Interviewer: The target is the type II secretion system protein GspM from the Burkholderia cepacia complex, possibly just one domain of it: QMTEQANEARSLAAAAQGVAPTGIALRDALTSSLSDHGFAAAQVQVVGNGVQIPLKNAAFPAWTQWVDDVRKQFKVQVAEAHATALKEDGQVDLTVVMQPSSANNK

The starting nanobody, numbered sequentially along its chain, is: QVQLQESGGGLVQAGGSLRLSCAASGSISSFDLLGWYRQAPGKQRELVAVILFGAIDYADSVKGRFTISRDNAKNTVYLQMDSLRPEDTAVYYCNARRFTARGGDYWGQGTQVTVSS

This is the structural model for those sequences.
């Protein structure tokens, strides 16, 4: 079993060659990216070739910026998202499904 | 490239209503997120209302007073603002985003809403 850093490096190399990471590699890459963007508590769950990410008490603008960053970096897209506003303005609970863009070439 | 143009802002007395429109230069049906943000002087821009993958949500401060809607045939997003308060005074911005590989993050130039006491 490869380390998280080794898996992240392979995911970045694959994305640079136009190959989207999938499954476990995608999970590991997005876990590291989420931590770097202040979502360190997020638990990325593998679902098929993609992932499901529950986010508690997330700043919505920070989440949208993170999505834009990883879309470019890893060639992934959001397939589904559900947000529930929290009492604090701008804070949401989110469930996000992401998948490799090459698997859904839209 | 999509251009967004807000309209409908202005001066209104507290308790009054305004309807903001955001006209897009192209189809809005492809966007995953359609939203309204506002920025008061000296404050950060904040989310007011959003349609995200078809589901609607609001900032707590505007729930029950503001309603977001869309008209895909007119490529327009609306914000109906009722029971306006002086603290709603801000520049209101429309935003449209795609989260697909195609991408896209488009903003209007904003429309001023001023609520007098």
């Amino acid at each position: 079993q490869m380390t998280e850093q080794a898996n992240e490096a392979r995911s970045l190399a694959a994305a640079a060659q136009g190959v989207a990471p999938t499954g476990i590699a995608l999970r590991d890459a997005l876990t590291s990216s989420l931590s770097d963007h202040g979502f360190a508590a997020a638990q990325v769950q593998v679902v098929g070739n993609g992932v499901q990410i529950p986010l508690k008490n997330a700043a919505f603008p920070a989440w949208t910026q993170w999505v834009d960053d990883v879309r470019k970096q890893f060639k992934v897209q959001v397939a589904e998202a559900h947000a529930t506003a929290l009492k604090e303005d701008g804070q949401v609970d989110l469930t996000v499904v992401m998948q490799p863009s090459s698997a859904n070439n839209k | 490239q999509v251009q967004l143009q807000e309209s409908g802002g202005g001066l209104v007395q507290a308790g009054g209503s305004l309807r903001l429109s955001c006209a897009a230069s192209g189809s809005i049906s492809s966007f995953d997120l359609l939203g309204w943000y506002r920025q008061a002087p000296g404050k950060q821009r904040e989310l007011v209302a959003v349609i995200l993958f078809g589901a609607i949500d609001y900032a707590d401060s505007v729930k029950g007073r503001f309603t977001i809607s869309r008209d895909n045939a007119k490529n327009t997003v609306y914000l109906q603002m009722d029971s306006l308060r002086p603290e709603d005074t801000a520049v209101y911005y429309c935003n449209a985003r795609r989260f697909t590989a195609r991408g896209g993050d488009y903003w209007g130039q904003g429309t001023q809403v001023t609520v007098s006491s």

Designer: Every structure here is computed, and every effect on binding is a call from a model's assessment of the interface, not a measurement.

Interviewer: What happens with F53->I + F99->M?

Designer: The pair is predicted to impair binding severely. The binder's F53, in CDR2, lies along target V78 through A81. Its F99, in CDR3, nestles against target W63, V67 and V78 and forms a backbone hydrogen bond with V78. With both rings gone, the binder cannot be placed reliably, though this candidate doesn't separate the two losses.

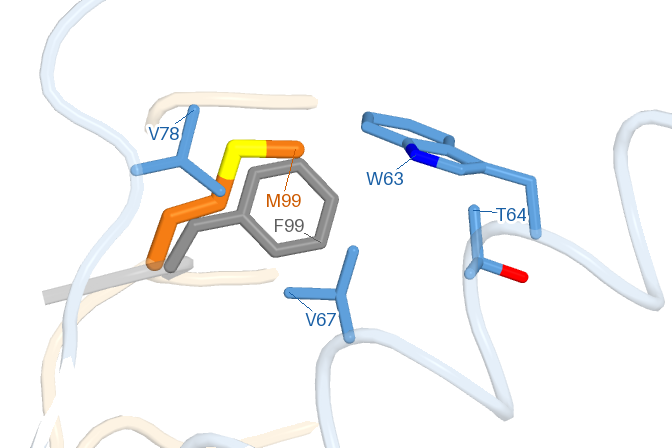
F99->M is shown near target W63, T64, V67 and V78, with the old side chain gray, the new one orange and target residues blue. Here and below, any dashes link polar atoms that lie close in one sampled model; the text counts only contacts that most of the models share.

Interviewer: How about T100->G in the starting design?

Designer: It is predicted to be very harmful. The binder's T100, in CDR3, only grazes target R71 and Q77, so its contacts don't explain why the pose becomes uncertain. Glycine may loosen the loop in this setting.

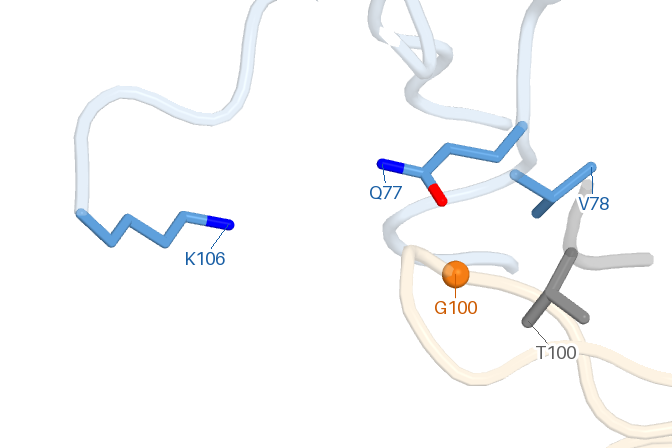
T100->G is shown with target Q77, V78 and K106.

Interviewer: And F99->M by itself?

Designer: That alone is predicted to impair binding sharply, and no dependable pose remains. Methionine is hydrophobic too, but it is flexible and lacks a flat face. I infer that the patch formed by target W63, V67 and V78 prefers the shape of phenylalanine.

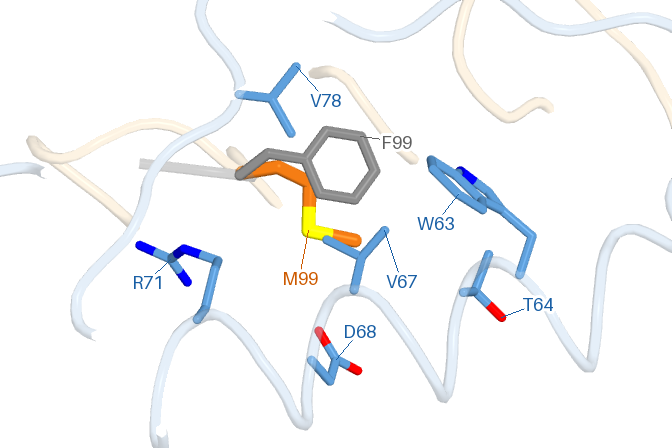
F99->M is shown among target W63, T64, V67, D68, R71 and V78.

Interviewer: What does V50->Q + L52->R do in CDR2?

Designer: The prediction is a large loss of binding. The binder's V50 brushes target F60, and its L52 rests on target A81. Afterward the binding position is unresolved. Both mutations bring polar groups to a nonpolar surface, which may be costly, but I can't apportion the damage.

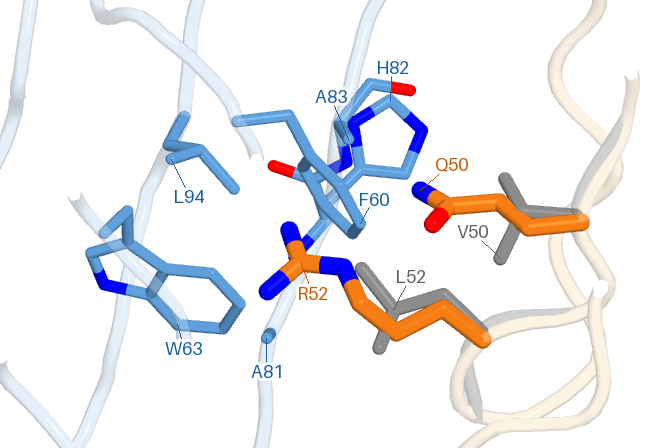
V50->Q and L52->R are shown near target F60, W63, A81, H82, A83 and L94.

Interviewer: Suppose the candidate is L52->V + R97->S.

Designer: Those mutations are predicted to be highly harmful, leaving no trustworthy pose. Both shorten side chains that reach the target: L52 to A81, and CDR3's R97 to the helix residue T64. Lost reach at either position could be responsible.

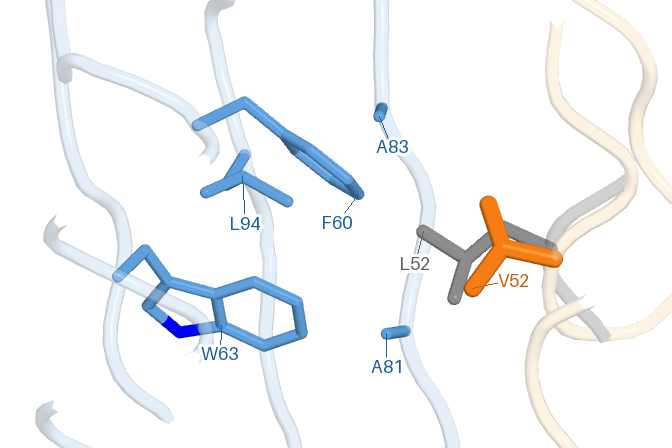
L52->V is shown with target F60, W63, A81, A83 and L94.

Interviewer: What about Y58->F?

Designer: It is predicted to be harmless, with no real gain. This CDR2 residue skims target A85 as tyrosine and target G90 as phenylalanine, so the hydroxyl seems dispensable. Elsewhere, binder A101 picks up target S101, and binder E46 is no longer near the like-charged target D89, while L52 loses target A81 and F53 loses target A79. The starting sequence remains the working design.

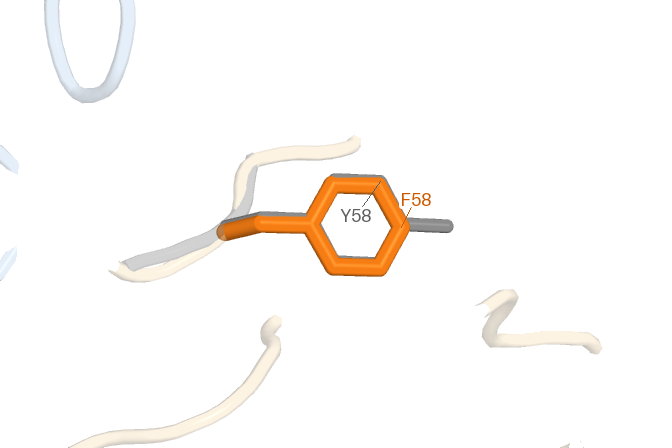
Y58->F is shown with no target residue close enough to be drawn.

Interviewer: How does L52->V + D105->E fare?

Designer: It is predicted to impair binding, though less drastically than L52->V + R97->S. The binder's D105, in CDR3, has no steady target contact, whereas L52 meets target A81. The new pose is uncertain. I suspect the shorter valine, but it isn't tested alone.

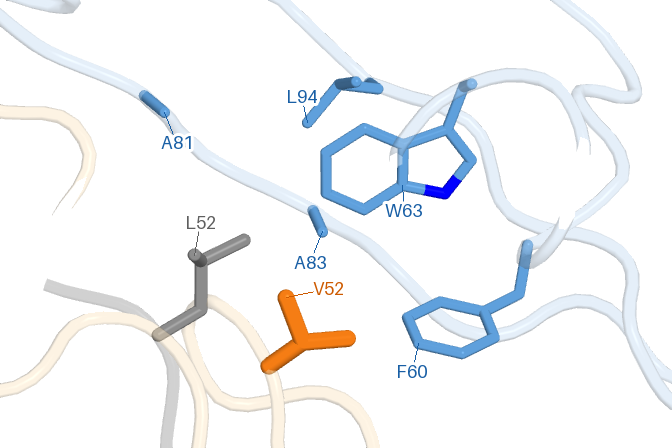
L52->V is shown beside target F60, W63, A81, A83 and L94.

Interviewer: What comes of F53->M + R97->W?

Designer: Binding is predicted to be heavily impaired, and the model finds no convincing placement. Methionine removes the ring covering target V78 through A81, while tryptophan puts a rigid bulk where a flexible arginine meets target T64. Either could spoil the fit.

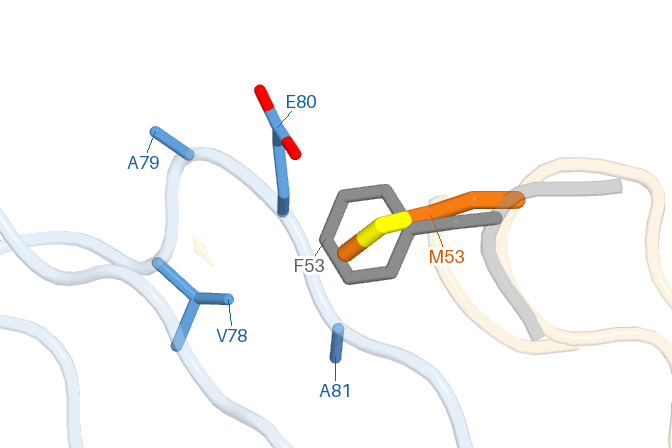
F53->M is shown along target V78, A79, E80 and A81.

Interviewer: And F53->A alone?

Designer: This is predicted to be very harmful, with the pose again in doubt. A methyl group cannot span target V78, A79, E80 and A81 as the ring does. Broad coverage of that stretch appears important, which also fits the candidates carrying isoleucine or methionine here.

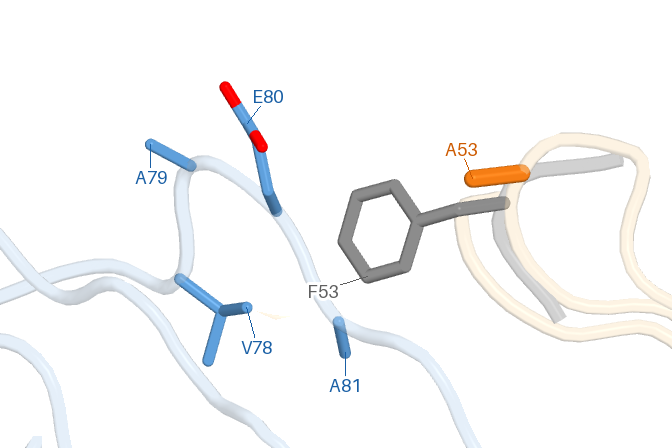
F53->A is shown with target V78, A79, E80 and A81.

Interviewer: What does L33->R do in CDR1?

Designer: It is predicted to impair binding greatly. The binder's L33 leans on target F60, a natural pairing of aliphatic and aromatic carbon. With arginine there is no reliable pose, perhaps because the larger, more polar side chain fits poorly in that spot.

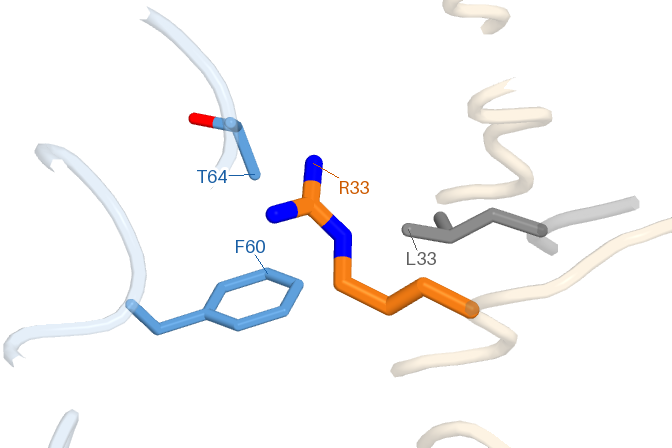
L33->R is shown near target F60 and T64.

Interviewer: What is the call on L52->P?

Designer: Strongly harmful, by the prediction. Leucine's contact with target A81 gives way to an unsettled pose. Proline has less reach, constrains the backbone and lacks an amide hydrogen, so it may disturb both the contact and the shape of CDR2.

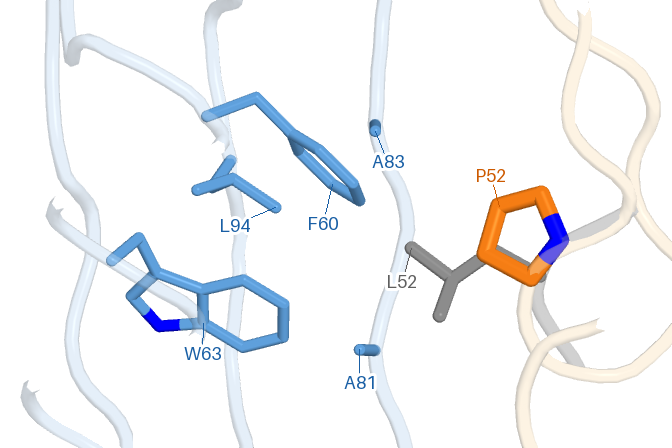
L52->P is shown with target F60, W63, A81, A83 and L94.

Interviewer: How about Y58->N + R102->E?

Designer: This pair is predicted to improve binding, and it becomes the working design. The contacts hardly explain it: before and after, binder position 58 only grazes target A85, and position 102, in CDR3, only grazes target R71. Trading a positive charge for a negative one near that arginine could help, but neither mutation is isolated.

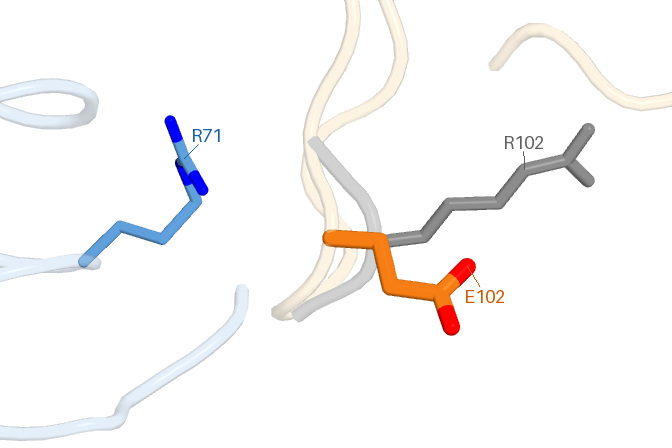
R102->E is shown beside target R71.

Interviewer: On that background, what about L33->Y + E102->R?

Designer: Together they are predicted to be very harmful, and the binder has no clear position. Tyrosine may be too bulky or polar where leucine meets target F60, and the reversion returns a positive charge to the vicinity of target R71. Their shares are unknown.

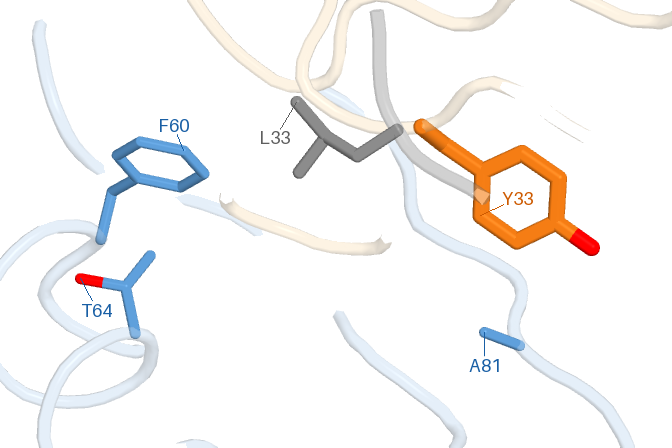
L33->Y is shown near target F60, T64 and A81.

Interviewer: What happens with F99->H + G103->A?

Designer: A steep loss of binding is predicted, with no credible pose. Histidine offers target W63, V67 and V78 a smaller, more polar ring. Alanine restricts the CDR3 backbone at a glycine that just brushes target R71. Both are plausible causes.

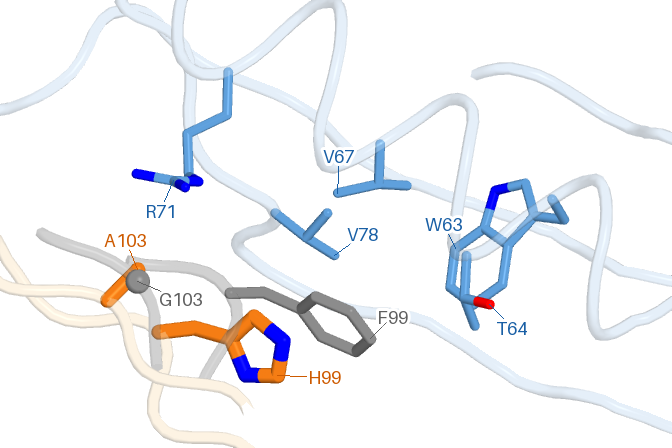
F99->H and G103->A are shown with target W63, T64, V67, R71 and V78.

Interviewer: And D57->L?

Designer: It is predicted to improve binding greatly. The binder's D57, in CDR2, sits against target T84 and A85 and hydrogen bonds to the A85 backbone. Leucine gives up that bond, keeps both neighbors and also reaches target F60 and A83. Burying nonpolar surface here seems worth more than the bond, and it avoids stripping water from a charged group. L57 joins N58 and E102 in the working design.

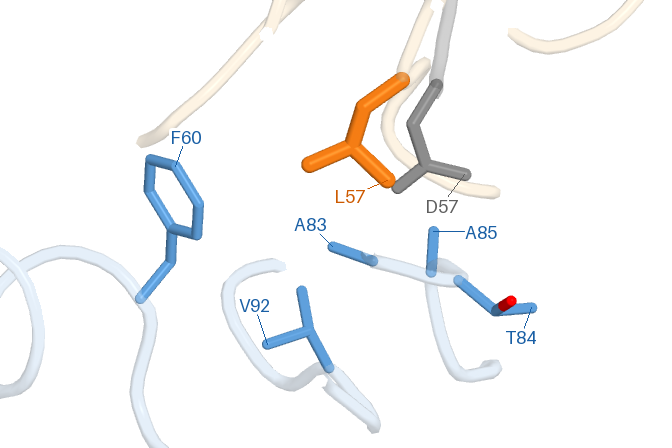
D57->L is shown among target F60, A83, T84, A85 and V92.

Interviewer: What does F99->L do to that design?

Designer: It is predicted to impair binding badly. Yet leucine keeps the contacts with target W63, V67 and V78, and the backbone bond to V78. Binder V50 even settles against target F60, and binder D60 gains a backbone hydrogen bond to target D89. The contacts don't account for the loss. Given methionine and histidine too, I infer that phenylalanine's broad, nonpolar ring fills this site better.

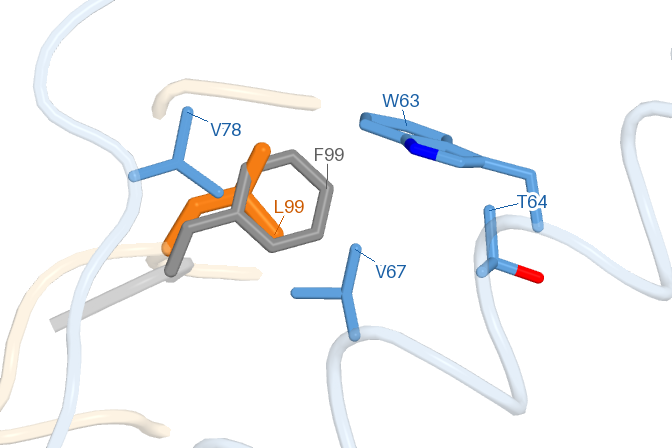
F99->L is shown with target W63, T64, V67 and V78.

Interviewer: How does L52->Q + T100->Y turn out?

Designer: The prediction is that it is highly harmful, and the pose cannot be trusted. In the working design L52 touches target F60 as well as A81, a poor setting for a polar amide. Tyrosine adds bulk where T100 lightly meets target R71 and Q77. Either may be at fault.

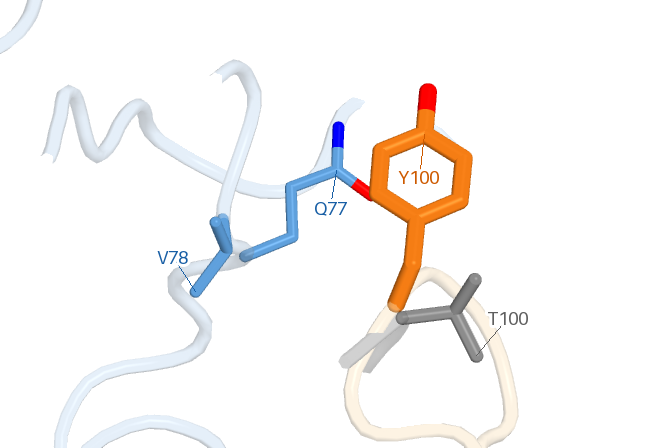
T100->Y is shown near target Q77 and V78.

Interviewer: What about T100->G + A101->V?

Designer: That is predicted to be helpful, and both mutations enter the working design. The pose shifts. Where T100 grazes target R71 and Q77, G100 makes a backbone hydrogen bond to target D68. A101's backbone bond to target R71 disappears, and V101 just brushes target D68 and K72. Binder D32 gains a salt bridge with target R71, F99 reaches target D68, and L52 trades target A81 for W63, while F53 loses target A79 and E80.

Glycine may let the loop adopt this arrangement. But T100->G alone is predicted to be very harmful in the starting design, so its effect seems to depend on V101, the intervening mutations or both.

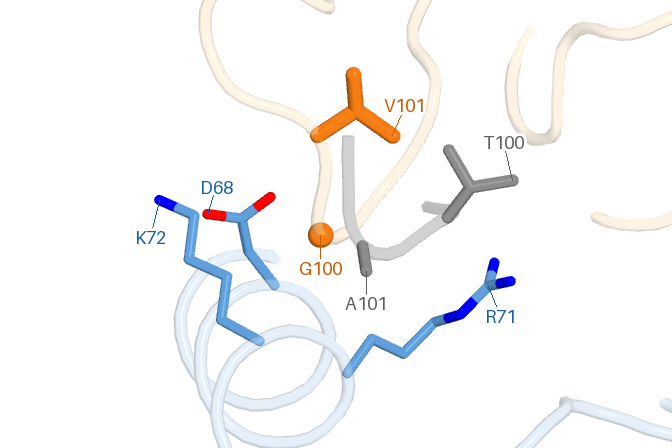
T100->G and A101->V are shown with target D68, R71 and K72.

Interviewer: Where does that leave the design?

Designer: The best design carries D57->L + Y58->N + T100->G + A101->V + R102->E. It has a confidently modelled interface and is predicted to bind far better than the start: QVQLQESGGGLVQAGGSLRLSCAASGSISSFDLLGWYRQAPGKQRELVAVILFGAILNADSVKGRFTISRDNAKNTVYLQMDSLRPEDTAVYYCNARRFGVEGGDYWGQGTQVTVSS

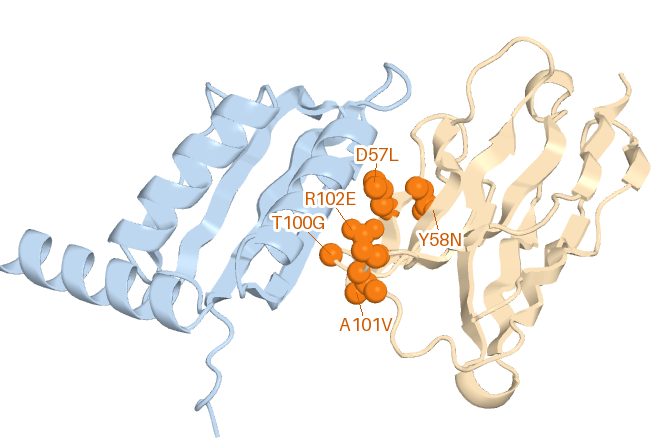
The whole final complex is shown with the target pale blue, the binder pale orange and the side chains that differ from the start as orange spheres.

Interviewer: What does this target want from a binder?

Designer: The predictions favor a hydrophobic center. Binder L33, L52 and L57 gather around target F60, with L52 also touching W63 and L57 extending to A83, T84, A85 and V92. Leucine at 57 is the clearest single gain. They also favor phenylalanine at binder 53, against target V78 and A81, and at 99, which ends up against target T64, V67 and D68.

At the edge, the favored design answers the target's basic helix residues with acids: binder D32 pairs with R71, and E102 with K72. The G100 backbone bonds to target D68, but that glycine should be kept with its accompanying mutations. Binder position 58 appears tolerant.

The predictions argue against replacing either phenylalanine, even with another hydrophobic residue, against arginine at 33 and against proline at 52. On the weaker evidence of paired mutations, they also discourage tyrosine at 33, shorter or polar side chains at 52, replacing R97 and a positive charge at 102.